A tryptophan on one of its helices is the most distinctive residue of this site on a bacterial DUF4170 domain-containing protein, where helical, strand and loop residues face an antibody Fv. All structures and binding effects here are model predictions, not experimental findings.

Target: MTRYWVVGGEYQDTQFDQPAPGTAVRRFGPYDSREDAKAKWQELAWSTVDNAHARFRIEAEKDQSPQSFWVVGGSYRDTSFREPASGKEQWFGPFESYDEAKAEWQKRAWATVDDAMSRFRIEILNGTERPKGA

Starting Fv: VH: QVQLQQSGAELMKPGASVKISCKSTGYTSTRDSMEWIKQRPGHGLEWIGEIIPYYSFTNYNEKFKGKATFTADTSSNTAYMQLSSLTFEDSAVYYCARGEQTENPGYMAYWGQGTSVTVSS VL: DIVMTQSPSSLSASLGGRVTITCKASQDVGKFFGWYQHRPGKGPRLLIHYASRLHPGIPSRFSGGGSGRDYSFNISNLEPEDIATYYCLQEYKGLTFGGGTKLEIK

Predicted structure:
């Protein structure tokens, strides 16, 4: 489940890249939904409405679970690569490393290099994510 | 046509940090990797690592773990490399480069002009 | 890590001549392998990828070949613009450049 944070504080100027002297970037959370983070963000925005150097943003927490790597694609209806010819994209994997997925991707891409309707890409899934449409 | 524009030359002191930018113009995809390359005077080219902005995925050459940090701002099509704890060995020209997935996988077809970093006391 | 051993480290040849540069990988890299040119004062340029495929816009006097661990690169009909350092690159697992070959034309 994605967690959210509200991040910010008072900055040195209106570029919002350096905290004001003697201050630090503040973090509020975690929140289990973006809606809960938005409520906190609105509270902070209103409480600092008269301070042009105060700014806050909503930040999704980065997933720290192990990643899996997949090669996805196949033949498509046209060169937009949006609609698979067979109705589903092919999924090869999972691979435990990017390099293994890259090797499989290169193999398939080069095997089909003369087929304008074929395309493959690497997909990186977080540990709990599952391939869609398999 | 794709162009990669890097930030200007940097003169730095030992122990400092520097952040180099690489802005893409023309057609680009956040699903394509951006590669970072080091070239020291009198030495060859060295791969530092890569970032895939769409996934926030980074893959570092082991030699550069702890030295280099990659980030990207997809809204501005700009990739960044930060070098920390600079030493004289970090004096080099640094390149960004990317491939194109549409026809030929896994190559660096587009290169930035290079950013010279000089570390001296 | 895959090590690339590029030979020779420097090379001198005549205009109109031919040169051959070789690279040996420490393991099979499956033709995921390229050749790059780096002229002084310019950024590197892709010449050949997938061991033998010319990048679009590269003159046919450049050629490459090989498989497994052993790769070669040739320039024929040498021109003054070919003065550069040439690098092989394995692309199979991470990226590893060879040590480079500095080409001088006499």
């Amino acid at each position: 489940m994605t967690r959210y944070w509200v991040v910010g504080g008072e900055y040195q100027d209106t570029q919002f890249d350096q905290p004001a002297p003697g201050t630090a970037v503040r973090r509020f959370g975690p929140y289990d939904s973006r809606e809960d983070a938005k409520a906190k963000w609105q509270e902070l925005a209103w409480s600092t409405v008269d301070n042009a150097h105060a700014r806050f943003r909503i930040e999704a927490e980065k997933d720290q679970s192990p990643q899996s790597f997949w090669v996805v694609g196949g033949s498509y209806r046209d060169t937009s690569f949006r609609e698979p010819a067979s109705g589903k994209e092919q999924w090869f994997g999972p691979f435990e490393s990017y390099d293994e997925a890259k090797a499989e991707w290169q193999k398939r891409a080069w095997a089909t290099v003369d087929d304008a309707m074929s395309r493959f890409r690497i997909e990186i899934l977080n540990g709990t994510e599952r391939p869609k449409g398999a | 046509q794709v162009q990669l524009q890097q930030s200007g030359a940097e003169l730095m002191k030992p122990g400092a940090s520097v952040k180099i930018s690489c802005k893409s113009t023309g057609y680009t995809s956040t699903r394509d990797s951006m590669e970072w390359i080091k070239q020291r005077p009198g030495h060859g080219l060295e791969w530092i690592g890569e970032i895939i902005p769409y996934y926030s995925f980074t893959n570092y050459n082991e030699k550069f773990k702890g030295k280099a940090t990659f980030t990207a701002d997809t809204s501005s099509n700009t990739a960044y490399m930060q070098l920390s704890s600079l030493t004289f060995e970090d004096s080099a020209v640094y390149y960004c480069a990317r491939g194109e997935q549409t026809e030929n996988p896994g190559y660096m077809a587009y290169w930035g002009q290079g950013t010279s970093v000089t570390v001296s006391s | 890590d895959i090590v690339m051993t590029q030979s020779p480290s420097s090379l001198s040849a005549s205009l109109g001549g031919r040169v051959t540069i070789t690279c040996k990988a420490s393991q099979d890299v499956g033709k995921f392998f390229g050749w790059y040119q780096h002229r002084p004062g310019k950024g590197p340029r892709l010449l050949i990828h997938y061991a033998s495929r010319l990048h679009p816009g590269i003159p046919s006097r450049f050629s490459g070949g090989g498989s497994g661990r052993d790769y070669s690169f040739n320039i024929s009909n040498l021109e003054p613009e070919d003065i550069a350092t040439y690098y092989c690159l394995q692309e199979y697992k991470g990226l590893t450049f060879g040590g480079g070959t500095k080409l001088e034309i006499k």

Numbering is sequential along each chain. Antibody residues are marked heavy or light, and unmarked residues are the target's. Each variant is compared with the baseline, the best design so far.

Q: What does heavy E50F/N104Q with light R53L do?

A: Predicted affinity is about unchanged, and the baseline stays. Heavy F50 rests against Y98, which the glutamate only grazed, but heavy Q104 and light L53 give up contacts with W110. Gains and losses may cancel.

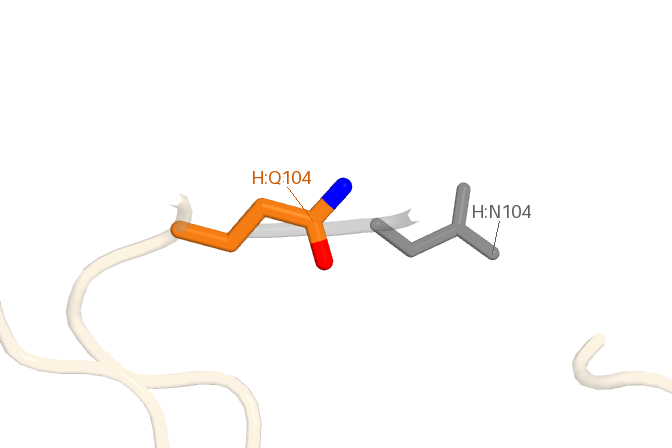
Heavy N104Q, with no target residue near enough to draw; close-ups show old side chains in gray, new in orange and target residues in blue. Each close-up shows one of several predicted models, with close polar atoms joined by dashes; the description keeps to bonds found in a majority of the models.

Q: How does heavy F57H/N59Y/T102S fare?

A: It scores below the baseline and is dropped. Heavy F57 lies against F69, Y98 and I124, a hydrophobic patch that may suit polar histidine less well. The other two positions made only glancing contacts, and the new pose is uncertain.

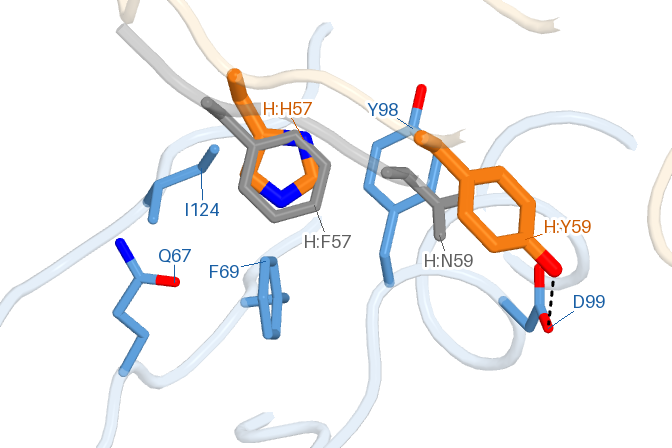
Heavy F57H/N59Y near F69, Y98, D99 and I124.

Q: What about heavy F57D/N59Q with light Y50F?

A: The combination is computed to be unfavorable and is discarded. No reliable pose emerges, but aspartate would bring charge to that hydrophobic patch. Light Y50F keeps the ring that met W110, removing only its hydroxyl.

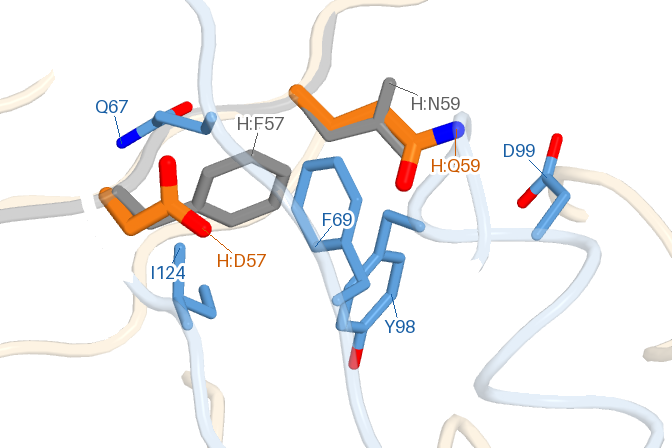
Heavy F57D/N59Q, overlaid on the earlier pose, near F69, Y98, D99 and I124.

Q: What follows from heavy R31K/I52L/S56Y?

A: It scores level with the baseline, which stays. Lysine preserves the charge with which heavy R31 paired with E123, and leucine resembles heavy I52, which touched Y98. Heavy S56 had no steady partner. Conservative chemistry may explain the tie, though the pose is uncertain.

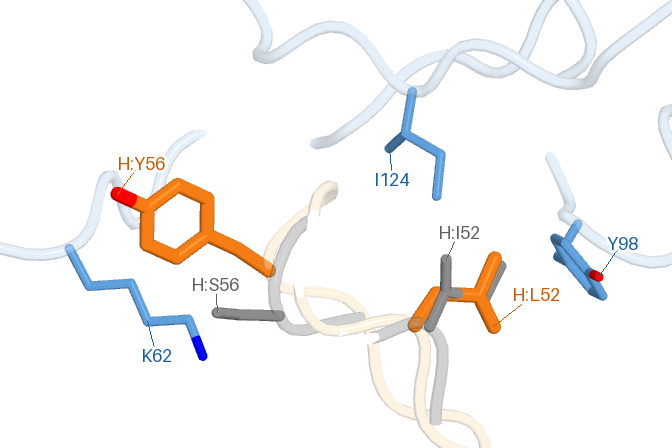
Heavy S56Y/I52L, overlaid on the earlier pose, near K62, Y98 and I124.

Q: And heavy F57G/N59D?

A: Predicted affinity is lower, so the baseline stands. Glycine leaves nothing to cover F69, Y98 and I124, and aspartate would sit near the like-charged D99. Without a dependable pose, both explanations are tentative.

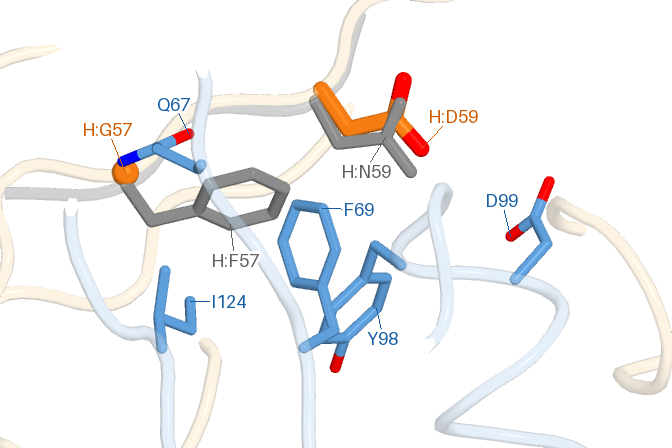
Heavy F57G/N59D, overlaid on the earlier pose, near F69, Y98, D99 and I124.

Q: What is the effect of heavy R31Y/Y55H with light F32Y?

A: It is expected to enhance affinity and becomes the baseline. In CDR-H1, heavy R31 paired with E123 but sat close to the positive R121. Tyrosine lies against both and hydrogen-bonds to E123, plausibly relieving repulsion. Heavy H55 keeps the old contacts with E123 and I124 and adds hydrogen bonds to the strand backbone at I122 and I124. Light Y32 still meets Q106 and W110, and now bonds to the K107 backbone. The credit cannot be divided.

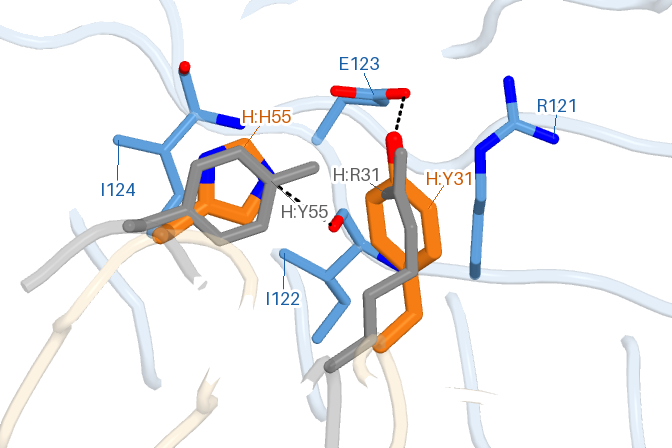
Heavy Y55H/R31Y beside R121, I122, E123 and I124.

Q: How does light Y32F/L95W compare?

A: It scores below the baseline and is set aside. Phenylalanine lacks the hydroxyl for the K107 bond, while tryptophan adds bulk where light L95 just brushed K102. Either could be responsible, and the pose is unresolved.

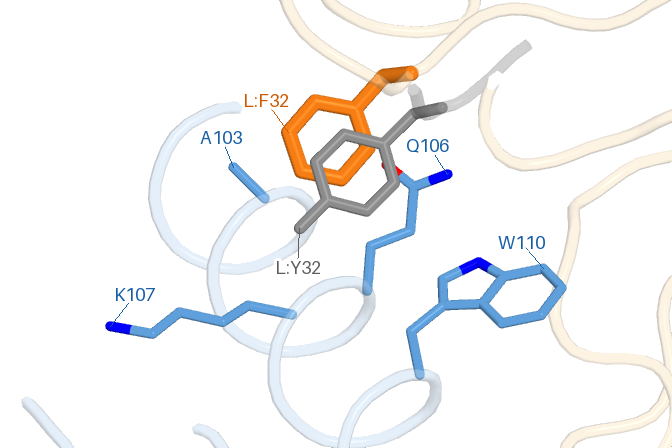
Light Y32F near A103, Q106, K107 and W110.

Q: What happens with heavy E100G/Y107F and light E91I?

A: Predicted affinity is higher, and all three substitutions carry forward. Heavy residue 107 trades contact with K102 for W110. Light I91 keeps a backbone hydrogen bond to Q106 but loses one to K102, which now forms a salt bridge with heavy E50. Heavy residue 100 has no steady contact in either form. Shedding two glutamates that lacked salt bridges to the target may make the interface easier to bury.

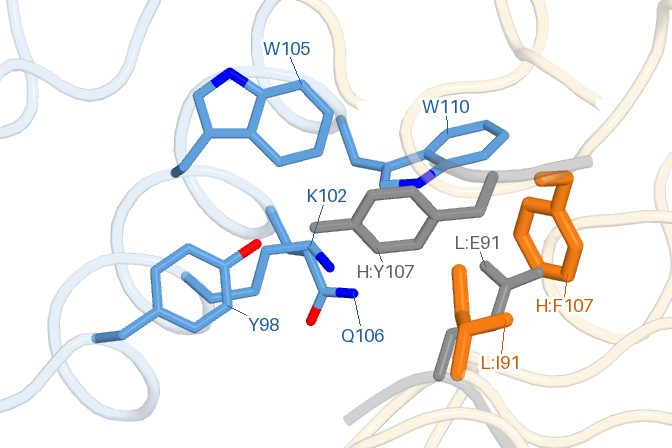
Heavy Y107F and light E91I near K102, W105, Q106 and W110.

Q: What does heavy S29D/Q101M do?

A: The pair is computed to be favorable and is adopted. Heavy S29 had no steady partner, whereas aspartate forms a salt bridge with the loop residue R119. Methionine retains contact with W105 and reaches R121, giving up glutamine's contacts with R119 and F120. Heavy T102 settles against F81 and R119. The new charge pair and nonpolar packing may both help.

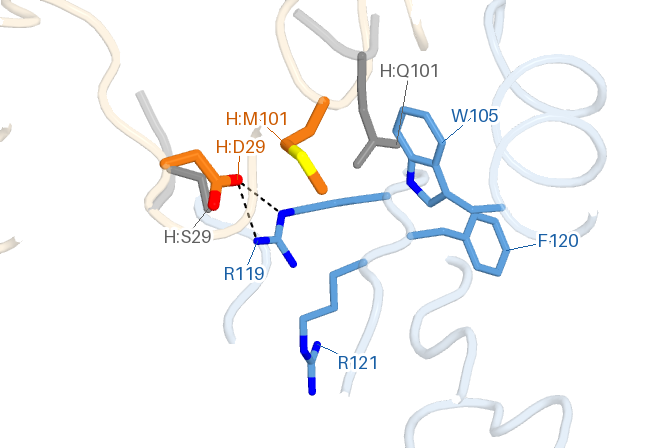
Heavy Q101M/S29D, with the old binder overlaid on the new pose, near W105, R119, F120 and R121.

Q: What about heavy Y54V/F57L with light Y50D?

A: It scores far below the baseline and is dropped. Its pose is unreliable, but it removes rings from the Y98 patch (heavy F57) and from W110 (light Y50), so lost aromatic packing is a plausible cause. Heavy Y54 had no steady contact.

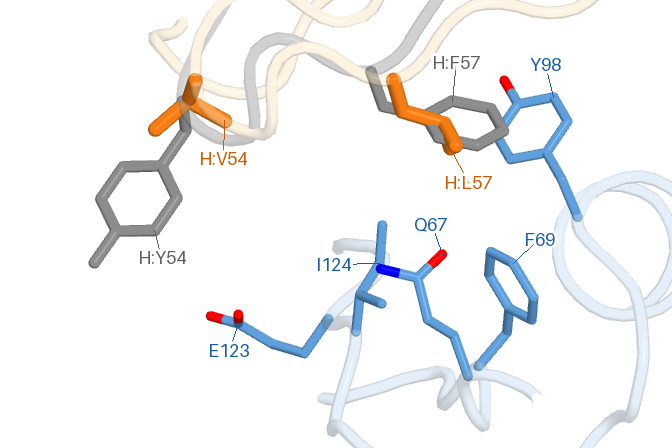
Heavy F57L/Y54V near F69, Y98, E123 and I124.

Q: How does heavy N104S with light Y92N fare?

A: It scores above the baseline and replaces it. Before and after, heavy residue 104 only skims W110 and light residue 92 only skims Q106. The contacts do not explain the gain.

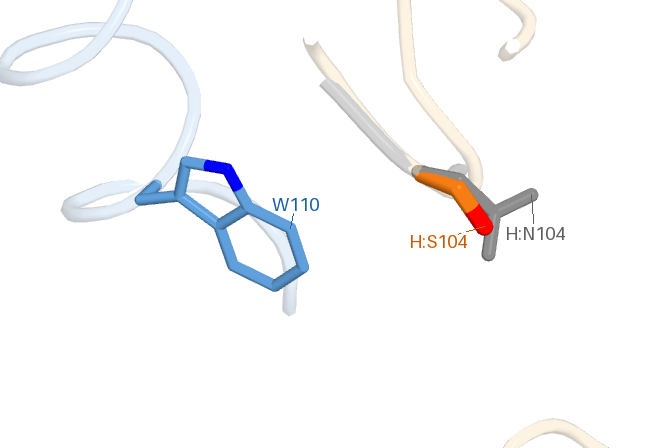
Heavy N104S beside W110.

Q: What comes of heavy D29E/F57H with light L95V?

A: Predicted affinity is much lower, and the baseline holds. Heavy E29 keeps the R119 salt bridge, heavy H57 still touches F69, Y98 and I124, and light V95 loses only a faint contact with K102. So little change hardly explains the drop, though histidine may match the patch poorly even while touching it.

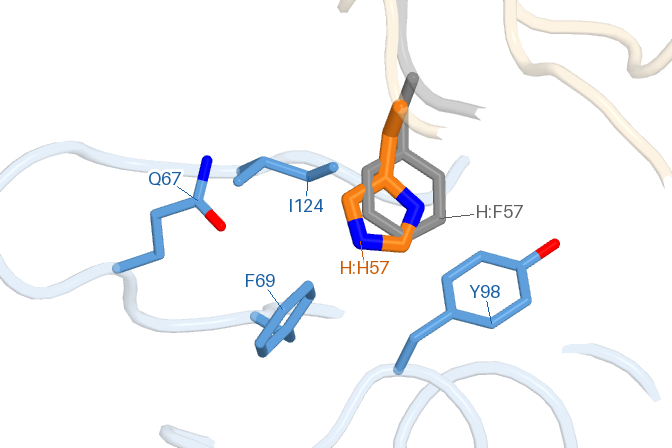
Heavy F57H near Q67, F69, Y98 and I124.

Q: And heavy I52F with light Y50K?

A: The pair is expected to reduce affinity sharply and is discarded. Phenylalanine may crowd Y98 where isoleucine fitted, and lysine replaces a ring against W110 with a flexible, charged chain. No trustworthy pose is available to check either idea.

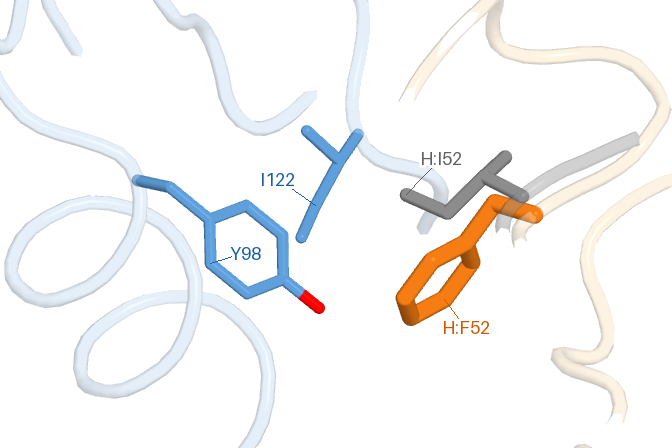
Heavy I52F, overlaid on the earlier pose, near Y98 and I122.

Q: What does heavy H55V/P105L do?

A: It is computed to be strongly unfavorable and is not kept. Valine still touches I124 but loses histidine's contact with E123 and its bond to the I122 backbone, which heavy Y54 takes up. Heavy Y31 also loses E123. Leucine keeps proline's contacts with A109 and W110 but trades W105 for V113. A weaker hold on the strand and a less rigid CDR-H3 could both contribute.

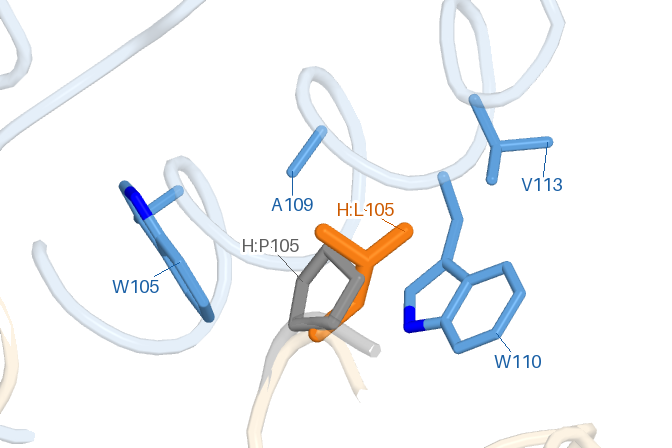
Heavy P105L near W105, A109, W110 and V113.

Q: How does heavy D29H/F57W/P105Q compare?

A: It scores far below the baseline, which stays. Histidine removes the charge that paired with R119, tryptophan may be too large for the Y98 patch, and glutamine is polar where proline met W105, A109 and W110. The pose is too uncertain to separate these possibilities.

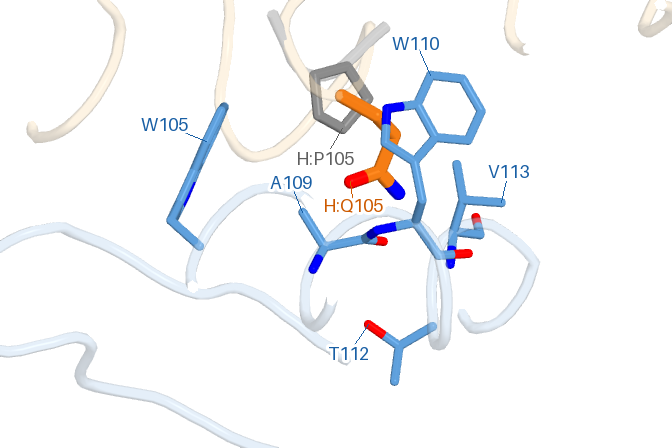
Heavy P105Q, overlaid on the earlier pose, near W105, A109 and W110.

Q: What follows from heavy Y27N/P105K with light R53Y?

A: Predicted affinity falls steeply, and the variant is dropped. Although its pose is unsettled, lysine would put charge into proline's nonpolar seat, and tyrosine cannot keep light R53's salt bridge with D114. Heavy Y27 had no steady target contact.

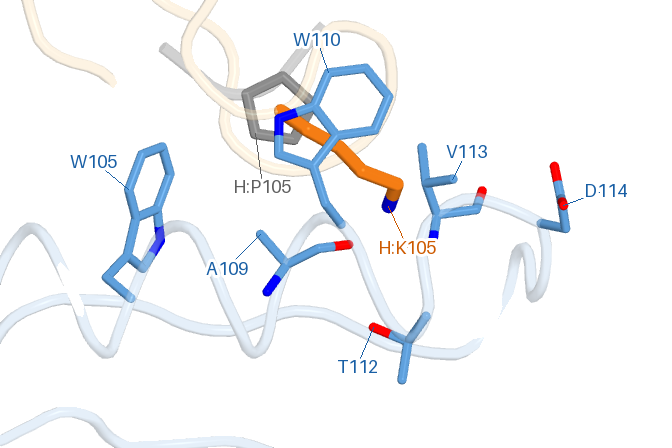
Heavy P105K, overlaid on the earlier pose, near W105, A109, W110 and D114.

The best design carries heavy S29D/R31Y/Y55H/E100G/Q101M/N104S/Y107F and light F32Y/E91I/Y92N. It scores far above the start, and its interface is predicted with moderate confidence.

Final Fv: VH: QVQLQQSGAELMKPGASVKISCKSTGYTDTYDSMEWIKQRPGHGLEWIGEIIPYHSFTNYNEKFKGKATFTADTSSNTAYMQLSSLTFEDSAVYYCARGGMTESPGFMAYWGQGTSVTVSS VL: DIVMTQSPSSLSASLGGRVTITCKASQDVGKYFGWYQHRPGKGPRLLIHYASRLHPGIPSRFSGGGSGRDYSFNISNLEPEDIATYYCLQINKGLTFGGGTKLEIK

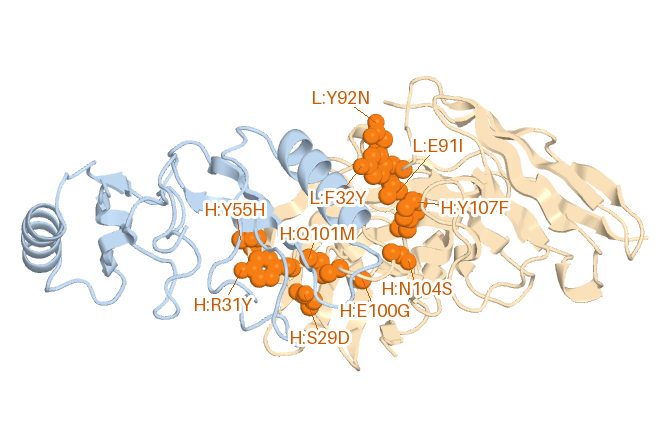
The final complex, with the target pale blue, the binder pale orange and side chains that differ from the start as orange spheres.

The predictions favor a binder that surrounds W110 with rings: heavy P105 and F107, and light Y32, H49 and Y50. At the patch of F69, Y98 and I124, they favor phenylalanine at heavy 57, with isoleucine at heavy 52 beside Y98. Along the R121 to I124 strand, they favor rings that can hydrogen-bond, as heavy Y31 and H55 do. Complementary charges complete the interface: heavy D29 with R119, heavy E50 with K102, and light R53 with D114.

They disfavor replacing heavy F57 or P105, or putting a charge at light 50, since every variant that did so scores below its baseline. No substitution is tested alone, so these preferences are inferences from combinations.